# Tuning a minibinder against a CPCC domain, swap by swap

The starting design is an 83-residue minibinder that lays a sheet and a helix against its target, a bacterial cysteine-rich CPCC domain-containing protein. Every structure and binding change here is a computed prediction, with nothing measured in the lab.

Target sequence: MEKSDKSEEDKLQCPCCDYFTLEKRGGYDICPICFWEDDGMDLNTIDNHSGPNHMTLREGRLNFIKLGACDLSMIKNVLNASERKNFRFEKRVS

Starting binder: QNLYDLLKEIVEKEEGKPNVAAEIEEDEDGNIYAVFFFDKDGKLVVKIYEYEDGELKEVNEIEYEKDDELYEELLEYIEELNQ

Co-folded model of the target and the binder:
């Protein structure tokens, strides 16, 4: 049985788009896929207002699905599907 | 040309296709966008337009393949829009 290569990046999952893009959680880093600013929120606080993002995580997750980014201001920077495939993805349900 | 007439024209081009929907979004600065959803060759497509001075200008397009895990979530959203 072949296991995955342990040299894969230690990226953590973005709470907004579910892609593994973040070096750490809660550090206010901006996800390169959905542009969510990570203030440490996750699905357990999905309806709390995120000050940096000016919306709830629930709103950001829906925005990503329909716009490709958590916020309209970033839609011109959205990666195409082939560019997003360079990142690991694991869908989570709320 | 007003936004409603422009959206109607876009939707009518895809009339008869499954999963066609449109909605309007407004950002914090008051800019207006139209978000258009439709099927294309087995994919769900989202086209995003900026509305300005009576015109729609496409600013982005996103495609979801059927094997994309987000495909079903987008489909459910579109179904909600169409009730």
């Amino acid at each position: 049985m072949e296991k995955s290569d342990k040299s894969e990046e230690d990226k953590l999952q973005c709470p907004c788009c579910d892609y593994f893009t973040l070096e750490k959680r809660g550090g206010y880093d901006i996800c390169p896929i959905c542009f969510w600013e990570d203030d440490g929120m996750d699905l357990n606080t999905i309806d709390n207002h995120s000050g940096p993002n000016h919306m709830t995580l629930r709103e950001g997750r829906l925005n990503f699905i329909k716009l490709g980014a958590c916020d309209l201001s970033m839609i011109k920077n959205v990666l195409n599907a082939s560019e997003r495939k360079n990142f690991r993805f694991e869908k989570r349900v709320s | 040309q007003n936004l409603y007439d422009l959206l109607k024209e876009i939707v009518e081009k895809e009339e008869g296709k499954p999963n066609v929907a449109a909605e309007i979004e407004e950002d914090e600065d008051g800019n207006i966008y139209a978000v258009f959803f439709f099927d294309k060759d087995g994919k769900l497509v989202v086209k995003i337009y900026e509305y300005e001075d009576g015109e729609l200008k496409e600013v982005n397009e996103i495609e979801y393949e059927k094997d994309d895990e987000l495909y079903e979530e987008l489909l459910e959203y579109i179904e909600e829009l169409n009730q």

On the binder's sheet, Y33, I48, V59 and I62 cover a hydrophobic patch formed by target L67, L72 and I75, while binder E23 and E25 form salt bridges with target K66. The binder's second helix sets L70, L74 and Y77 against the target's F64–K66 stretch, and its E69 and E73 reach target K91.

Each variant makes swaps in the baseline, the best binder so far.

## 1. V35T and I62V

Carrying V35T and I62V, the binder is predicted to hold the target more weakly than the baseline does. Position 35, on strand 3, only grazes target K66 and L67 either way. On strand 4, I62 rests against target L67, which the shorter valine hardly reaches, and binder E25 loses its packing with target L72. Looser packing could explain the loss, though neither swap is isolated.

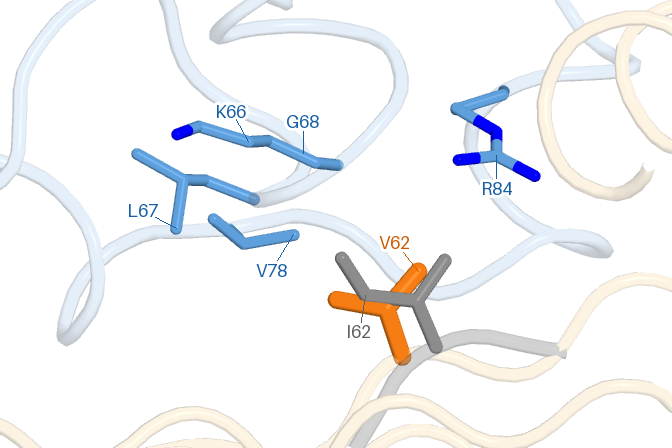
I62V with target K66, L67, G68, V78 and R84, showing the old side chain in gray, the new in orange and the target's residues in blue. Each close-up shows one of several predicted models, with close polar atoms joined by dashes; the text follows the consensus of the predictions, so the two can differ.

## 2. E25K

Bottom line on E25K: poorer predicted binding. This strand 1 glutamate pairs with target K66 and touches L72. With lysine there, the model finds no reliable placement, plausibly because attraction to target K66 has become repulsion.

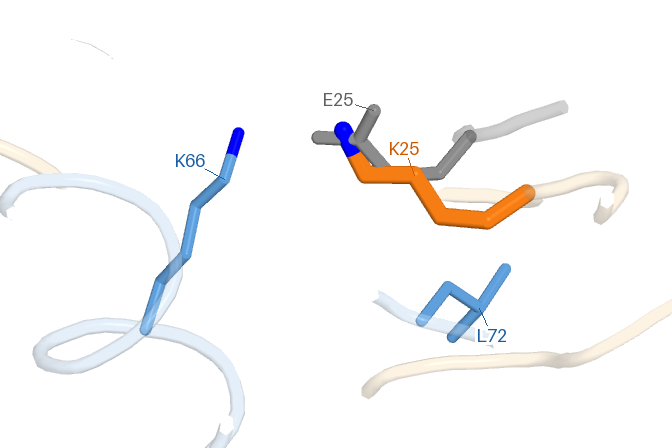
E25K beside target K66 and L72.

## 3. Y33K, F37H and V59S

For Y33K, F37H and V59S together, the computed result is a large loss of binding. In the baseline, Y33 covers target L72 and I75, F37 meets target K66, and V59 sits against target I75 and K76. The variant's pose is uncertain. All three swaps make the sheet more polar, which probably suits this greasy patch poorly, but their effects cannot be separated.

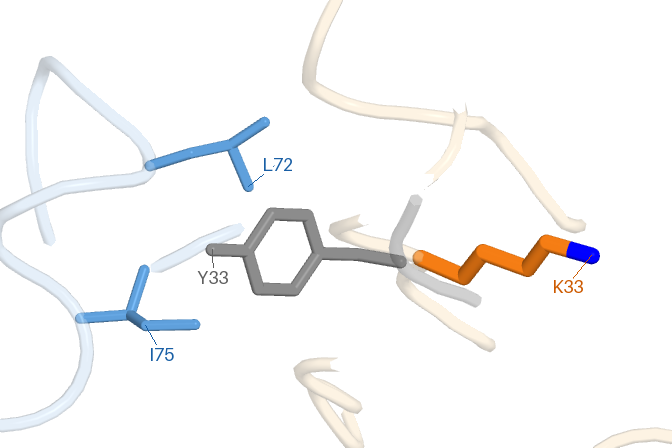
Y33K near target L72 and I75, with the variant laid onto the baseline's pose.

## 4. V35E and V59E

Our model suggests that V35E with V59E severely hinders recognition of the target. V35 lies at the fringe of target K66 and L67, while V59 contacts target I75 and K76. No dependable pose emerges for the glutamates. Despite the nearby lysines, partly burying charges beside hydrophobic side chains is likely to be costly.

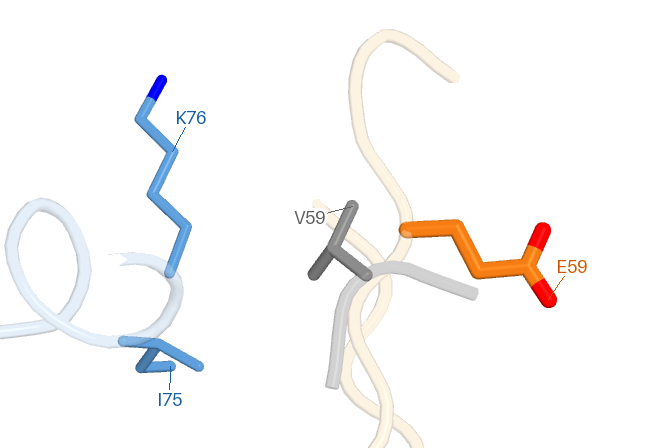
V59E beside target I75 and K76.

## 5. L74F

In the prediction, L74F appears to impair binding greatly. L74, on the second helix, nestles against target I65, and with phenylalanine the binder cannot be placed confidently. Both side chains are hydrophobic, so the likely trouble is shape: a rigid ring may not fit where leucine does.

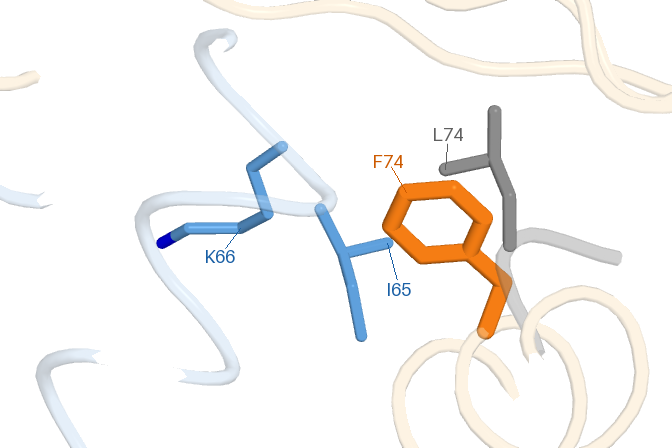
L74F next to target I65 and K66.

## 6. E63L

With E63L, interaction with the target is expected to be essentially unaffected. The strand 4 glutamate has no lasting target contact, and leucine merely brushes target R84. Binder E69 loses its packing against target K91 at no evident cost. The swap is not kept.

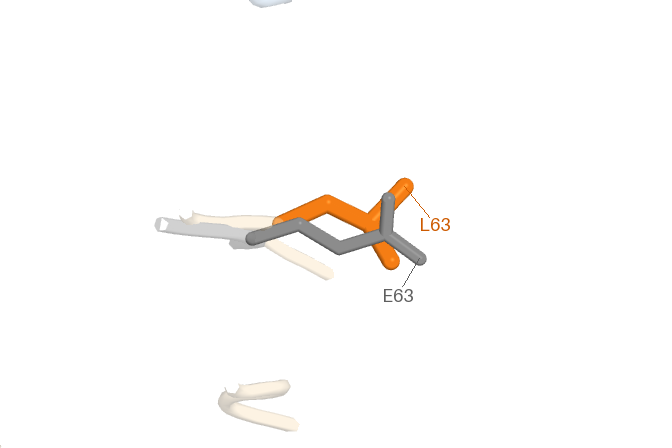
E63L, with no target residue close enough to draw.

## 7. E23Q, E63L and E69K

Carrying E23Q, E63L and E69K, the binder forms a weaker predicted interaction than the baseline. E23 had supplied a salt bridge to target K66, while E69 lay against target F89 and hydrogen-bonded with K91. The new contacts are too uncertain to read. Since E63L alone is neutral, suspicion falls on the other swaps, which both remove negative charge beside a target lysine.

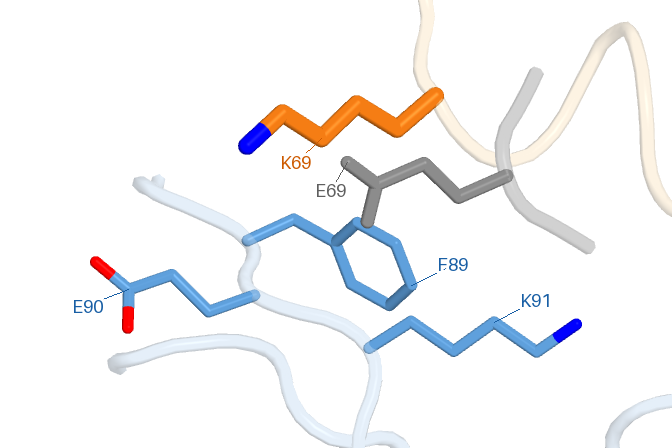
E69K with target F89, E90 and K91.

## 8. E63G

The verdict on E63G: predicted binding about the same. Glycine just skims target A81, where glutamate had no steady partner. Nearby, binder I62, Y64 and D67 gain contacts with target V78, R84 and K85, respectively. Binder E69 loses packing with target K91, however, and Y77 loses its hydrogen bond to target K66. These shifts may cancel, and the baseline stays.

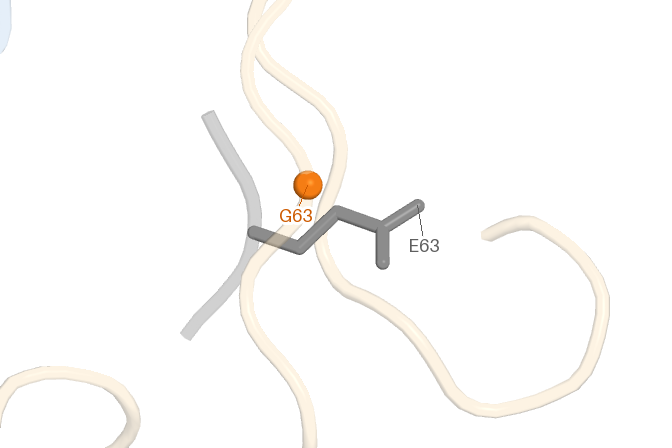
E63G, with no target residue within drawing range.

## 9. E26W, V59Q and Y77D

For E26W, V59Q and Y77D, modelled binding falls far below the baseline. E26 hardly reaches target L72, but V59 contacts target I75 and K76, and Y77 lies against target L62 and K66. The variant has no trustworthy pose. Disturbing sheet and helix together may be responsible, and the bulky tryptophan could contribute.

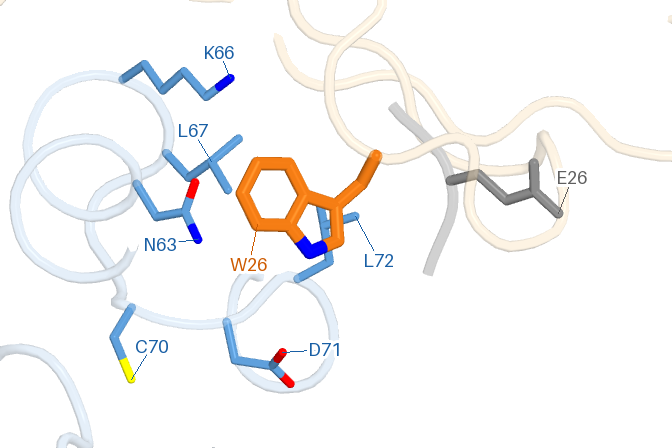
E26W near target K66, L67, D71 and L72, with the variant laid onto the baseline's pose.

## 10. Y77D

Our model suggests that Y77D alone hinders recognition. Tyrosine leans on target L62 and K66 and hydrogen-bonds to that lysine, whereas aspartate only grazes target I65 and K66. Binder N60 gains contact with target V78, but a short acid seems a poor substitute for the ring's reach. The loss is smaller than in variant 9, implying that the other swaps there added to it.

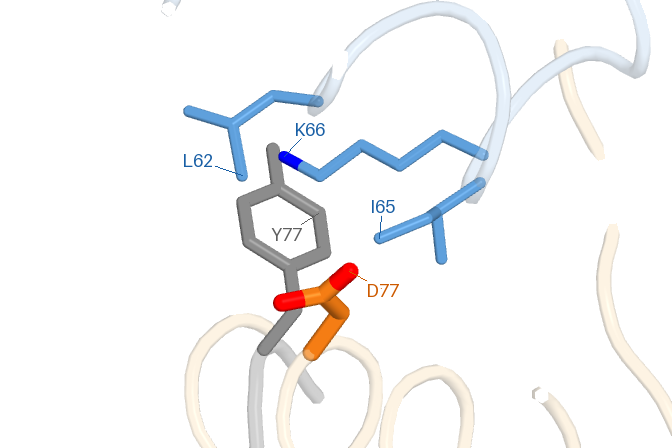
Y77D beside target L62, I65 and K66.

## 11. E25Q and E63F

E25Q with E63F appears to leave predicted binding about level, and neither is kept. Q25 stays against target L72 but gives up the salt bridge to target K66. Position 63 has no steady contact before or after. Set beside E25K, this suggests that position 25 tolerates a neutral side chain better than a positive one.

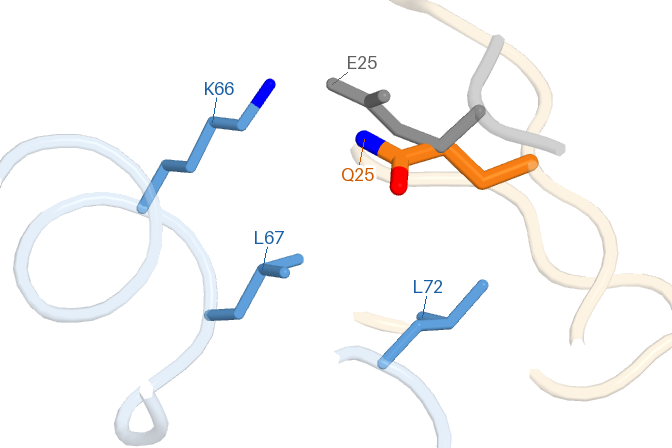
E25Q with target K66, L67 and L72.

## 12. I62S

With I62S, interaction with the target is predicted to be disfavoured. Isoleucine's contact with target L67 gives way to a faint touch on V78. Binder Y64 and E69 also lose hydrogen bonds to the target backbone at I65 and K91, though binder D68 gains a salt bridge with target R84. Serine is probably too small and polar to seat this part of strand 4.

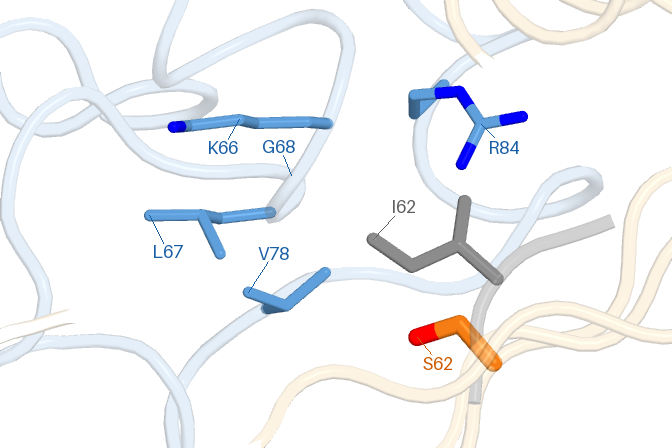
I62S among target K66, L67, G68, V78 and R84.

## 13. E25Q, V46M and E76K

Carrying E25Q, V46M and E76K, the binder forms a stronger predicted interaction, and this variant becomes the baseline. On strand 3, valine scarcely reached target K66 and L67, while the longer, flexible methionine settles against both. Q25 trades its salt bridge for contact with target L67. The binder's new K76 sits near target K91, a like charge, where glutamate had no steady partner.

Elsewhere, binder E23 and F37 let go of target K66, and I48 leaves target L67. Binder I62 gains target V78, and D68 and L70 engage target R84. Methionine's reach is an appealing explanation, but V46M is never tested alone.

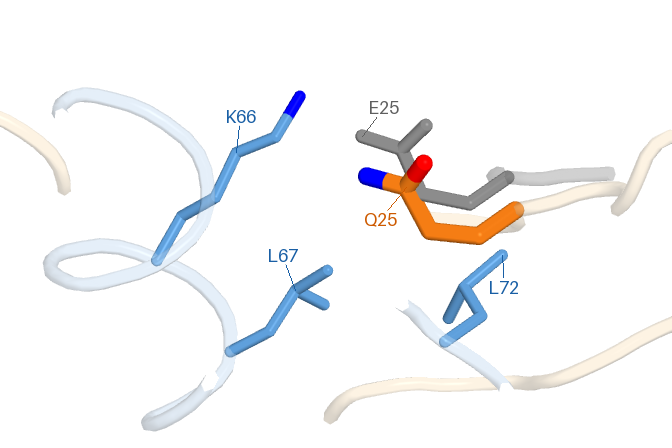
E25Q alongside target K66, L67 and L72.

## 14. Y33A

Bottom line on Y33A: improved predicted binding, so it joins the baseline. On strand 2, alanine keeps tyrosine's contact with target L72 but not I75. Binder N60 gains hydrogen bonds to the target backbone at K76 and V78, and Y64 now hydrogen-bonds to target R84. Meanwhile, binder Q25 releases target L72, and D68 and L70 lose their contacts with target R84. Removing the large ring may let strand 4 settle closer to the target.

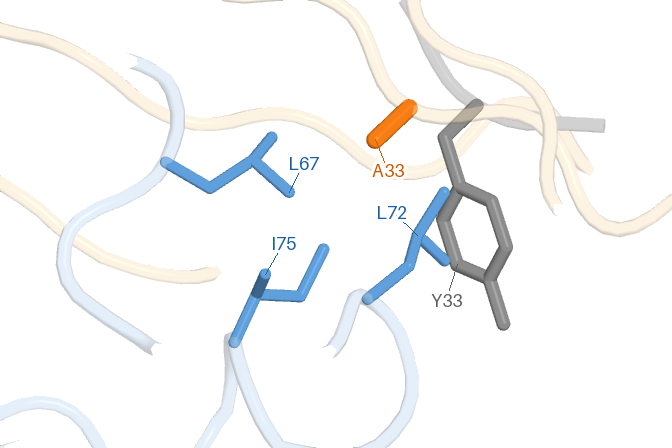
Y33A beside target L67, L72 and I75.

## 15. I62V and D68E

For I62V with D68E, the computed result is a gain in binding, and both are carried forward. V62 retains contact with target V78 and adds L79 and N80. In the binder's loop, D68 had no steady partner, but the longer E68 lies against target A81 and K85 and forms a salt bridge with R84. The backbone of binder E63 gains hydrogen bonds to target N80 and R84, and Y64 switches from hydrogen bonding to packing against that arginine. Binder E50 loses a salt bridge to target K76, and E73 leaves target I65.

I62V was also part of the weaker variant 1. Either its changed surroundings suit valine, or its partner swap makes the difference.

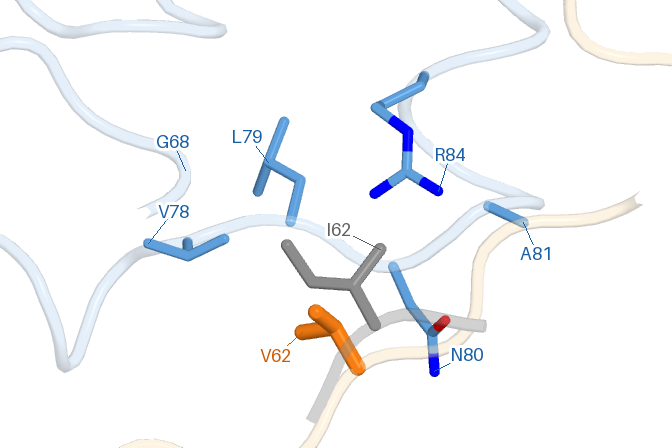
I62V with target G68, V78, L79, N80, A81 and R84.

## 16. Y64L

Our model suggests that Y64L strongly hinders recognition. Tyrosine lies against target R84, which leucine hardly meets. Binder E68 loses packing with target K85 and A33 with target L72, although Q25 and I32 pick up contacts around that leucine. A flat aromatic ring probably supports the arginine in a way a branched side chain cannot.

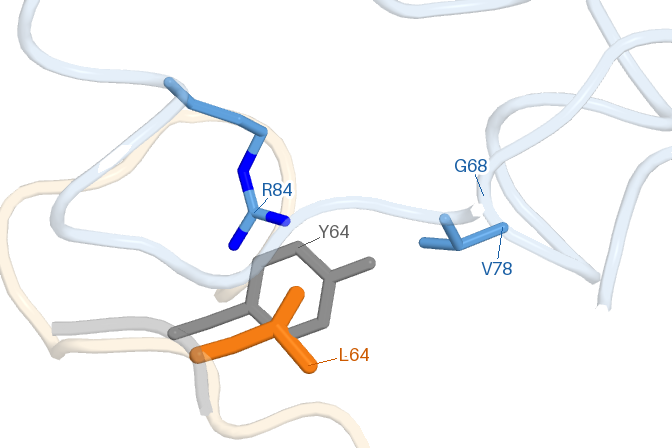
Y64L near target G68, V78 and R84.

## 17. M46L and E63D

M46L with E63D appears to impair predicted binding sharply. Methionine rests on target L67, whereas leucine only brushes target K66 and L67. The backbone of E63 hydrogen-bonds with target N80, A81 and R84, but D63 has no lasting contact. Binder V62 and E68 also lose packing with target N80 and K85, respectively. Shorter reach at 46, a shifted backbone at 63, or both could be responsible.

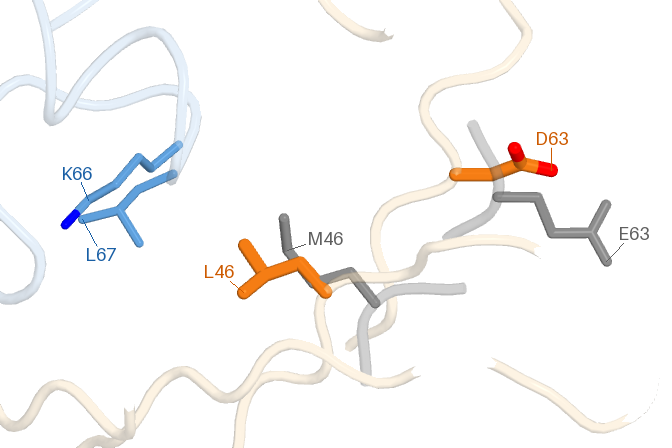
E63D and M46L with target K66 and L67, the old binder laid onto the new pose.

## The final design and what the target wants

The best design is variant 15, which carries E25Q, Y33A, V46M, I62V, D68E and E76K. It is predicted to bind far better than the start, with a confidently modelled interface.

Final binder: QNLYDLLKEIVEKEEGKPNVAAEIQEDEDGNIAAVFFFDKDGKLVMKIYEYEDGELKEVNEVEYEKDEELYEELLKYIEELNQ

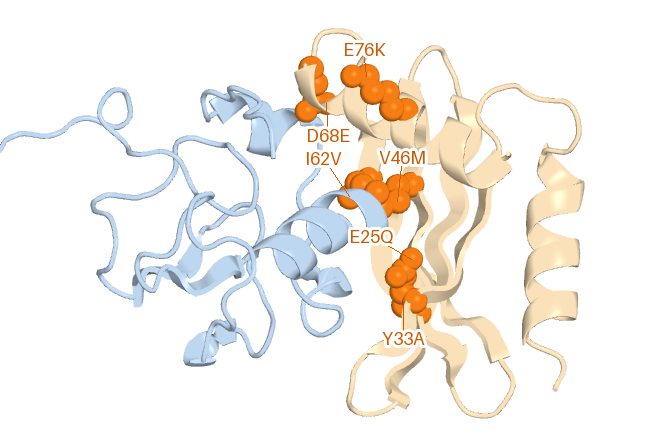
The final complex, with the target in pale blue, the binder in pale orange and side chains that differ from the start as orange spheres.

The predictions favour well-fitted nonpolar side chains over target L67, L72, I75 and V78, supplied here by binder A33, M46, I48, V59 and V62. Alanine beats tyrosine at 33, and position 62 is best kept hydrophobic. On the helix, they favour leucine at 74 against target I65 and tyrosine at 77 against target K66, with L70 covering target F64.

Around target R84 and K85, the preferred arrangement is an aromatic Y64 followed by an acidic loop containing E65, D67 and E68. Binder N60 and the backbone of E63 add hydrogen bonds along strand 4, so position 63's early tolerance may no longer hold.

The predictions argue against lysine at 25, serine at 62, leucine at 64, phenylalanine at 74 and aspartate at 77. Less directly, the combined swaps warn against polar replacements for V59, against stripping the acids from 23 and 69 together, and against shortening 46 and 63 at once.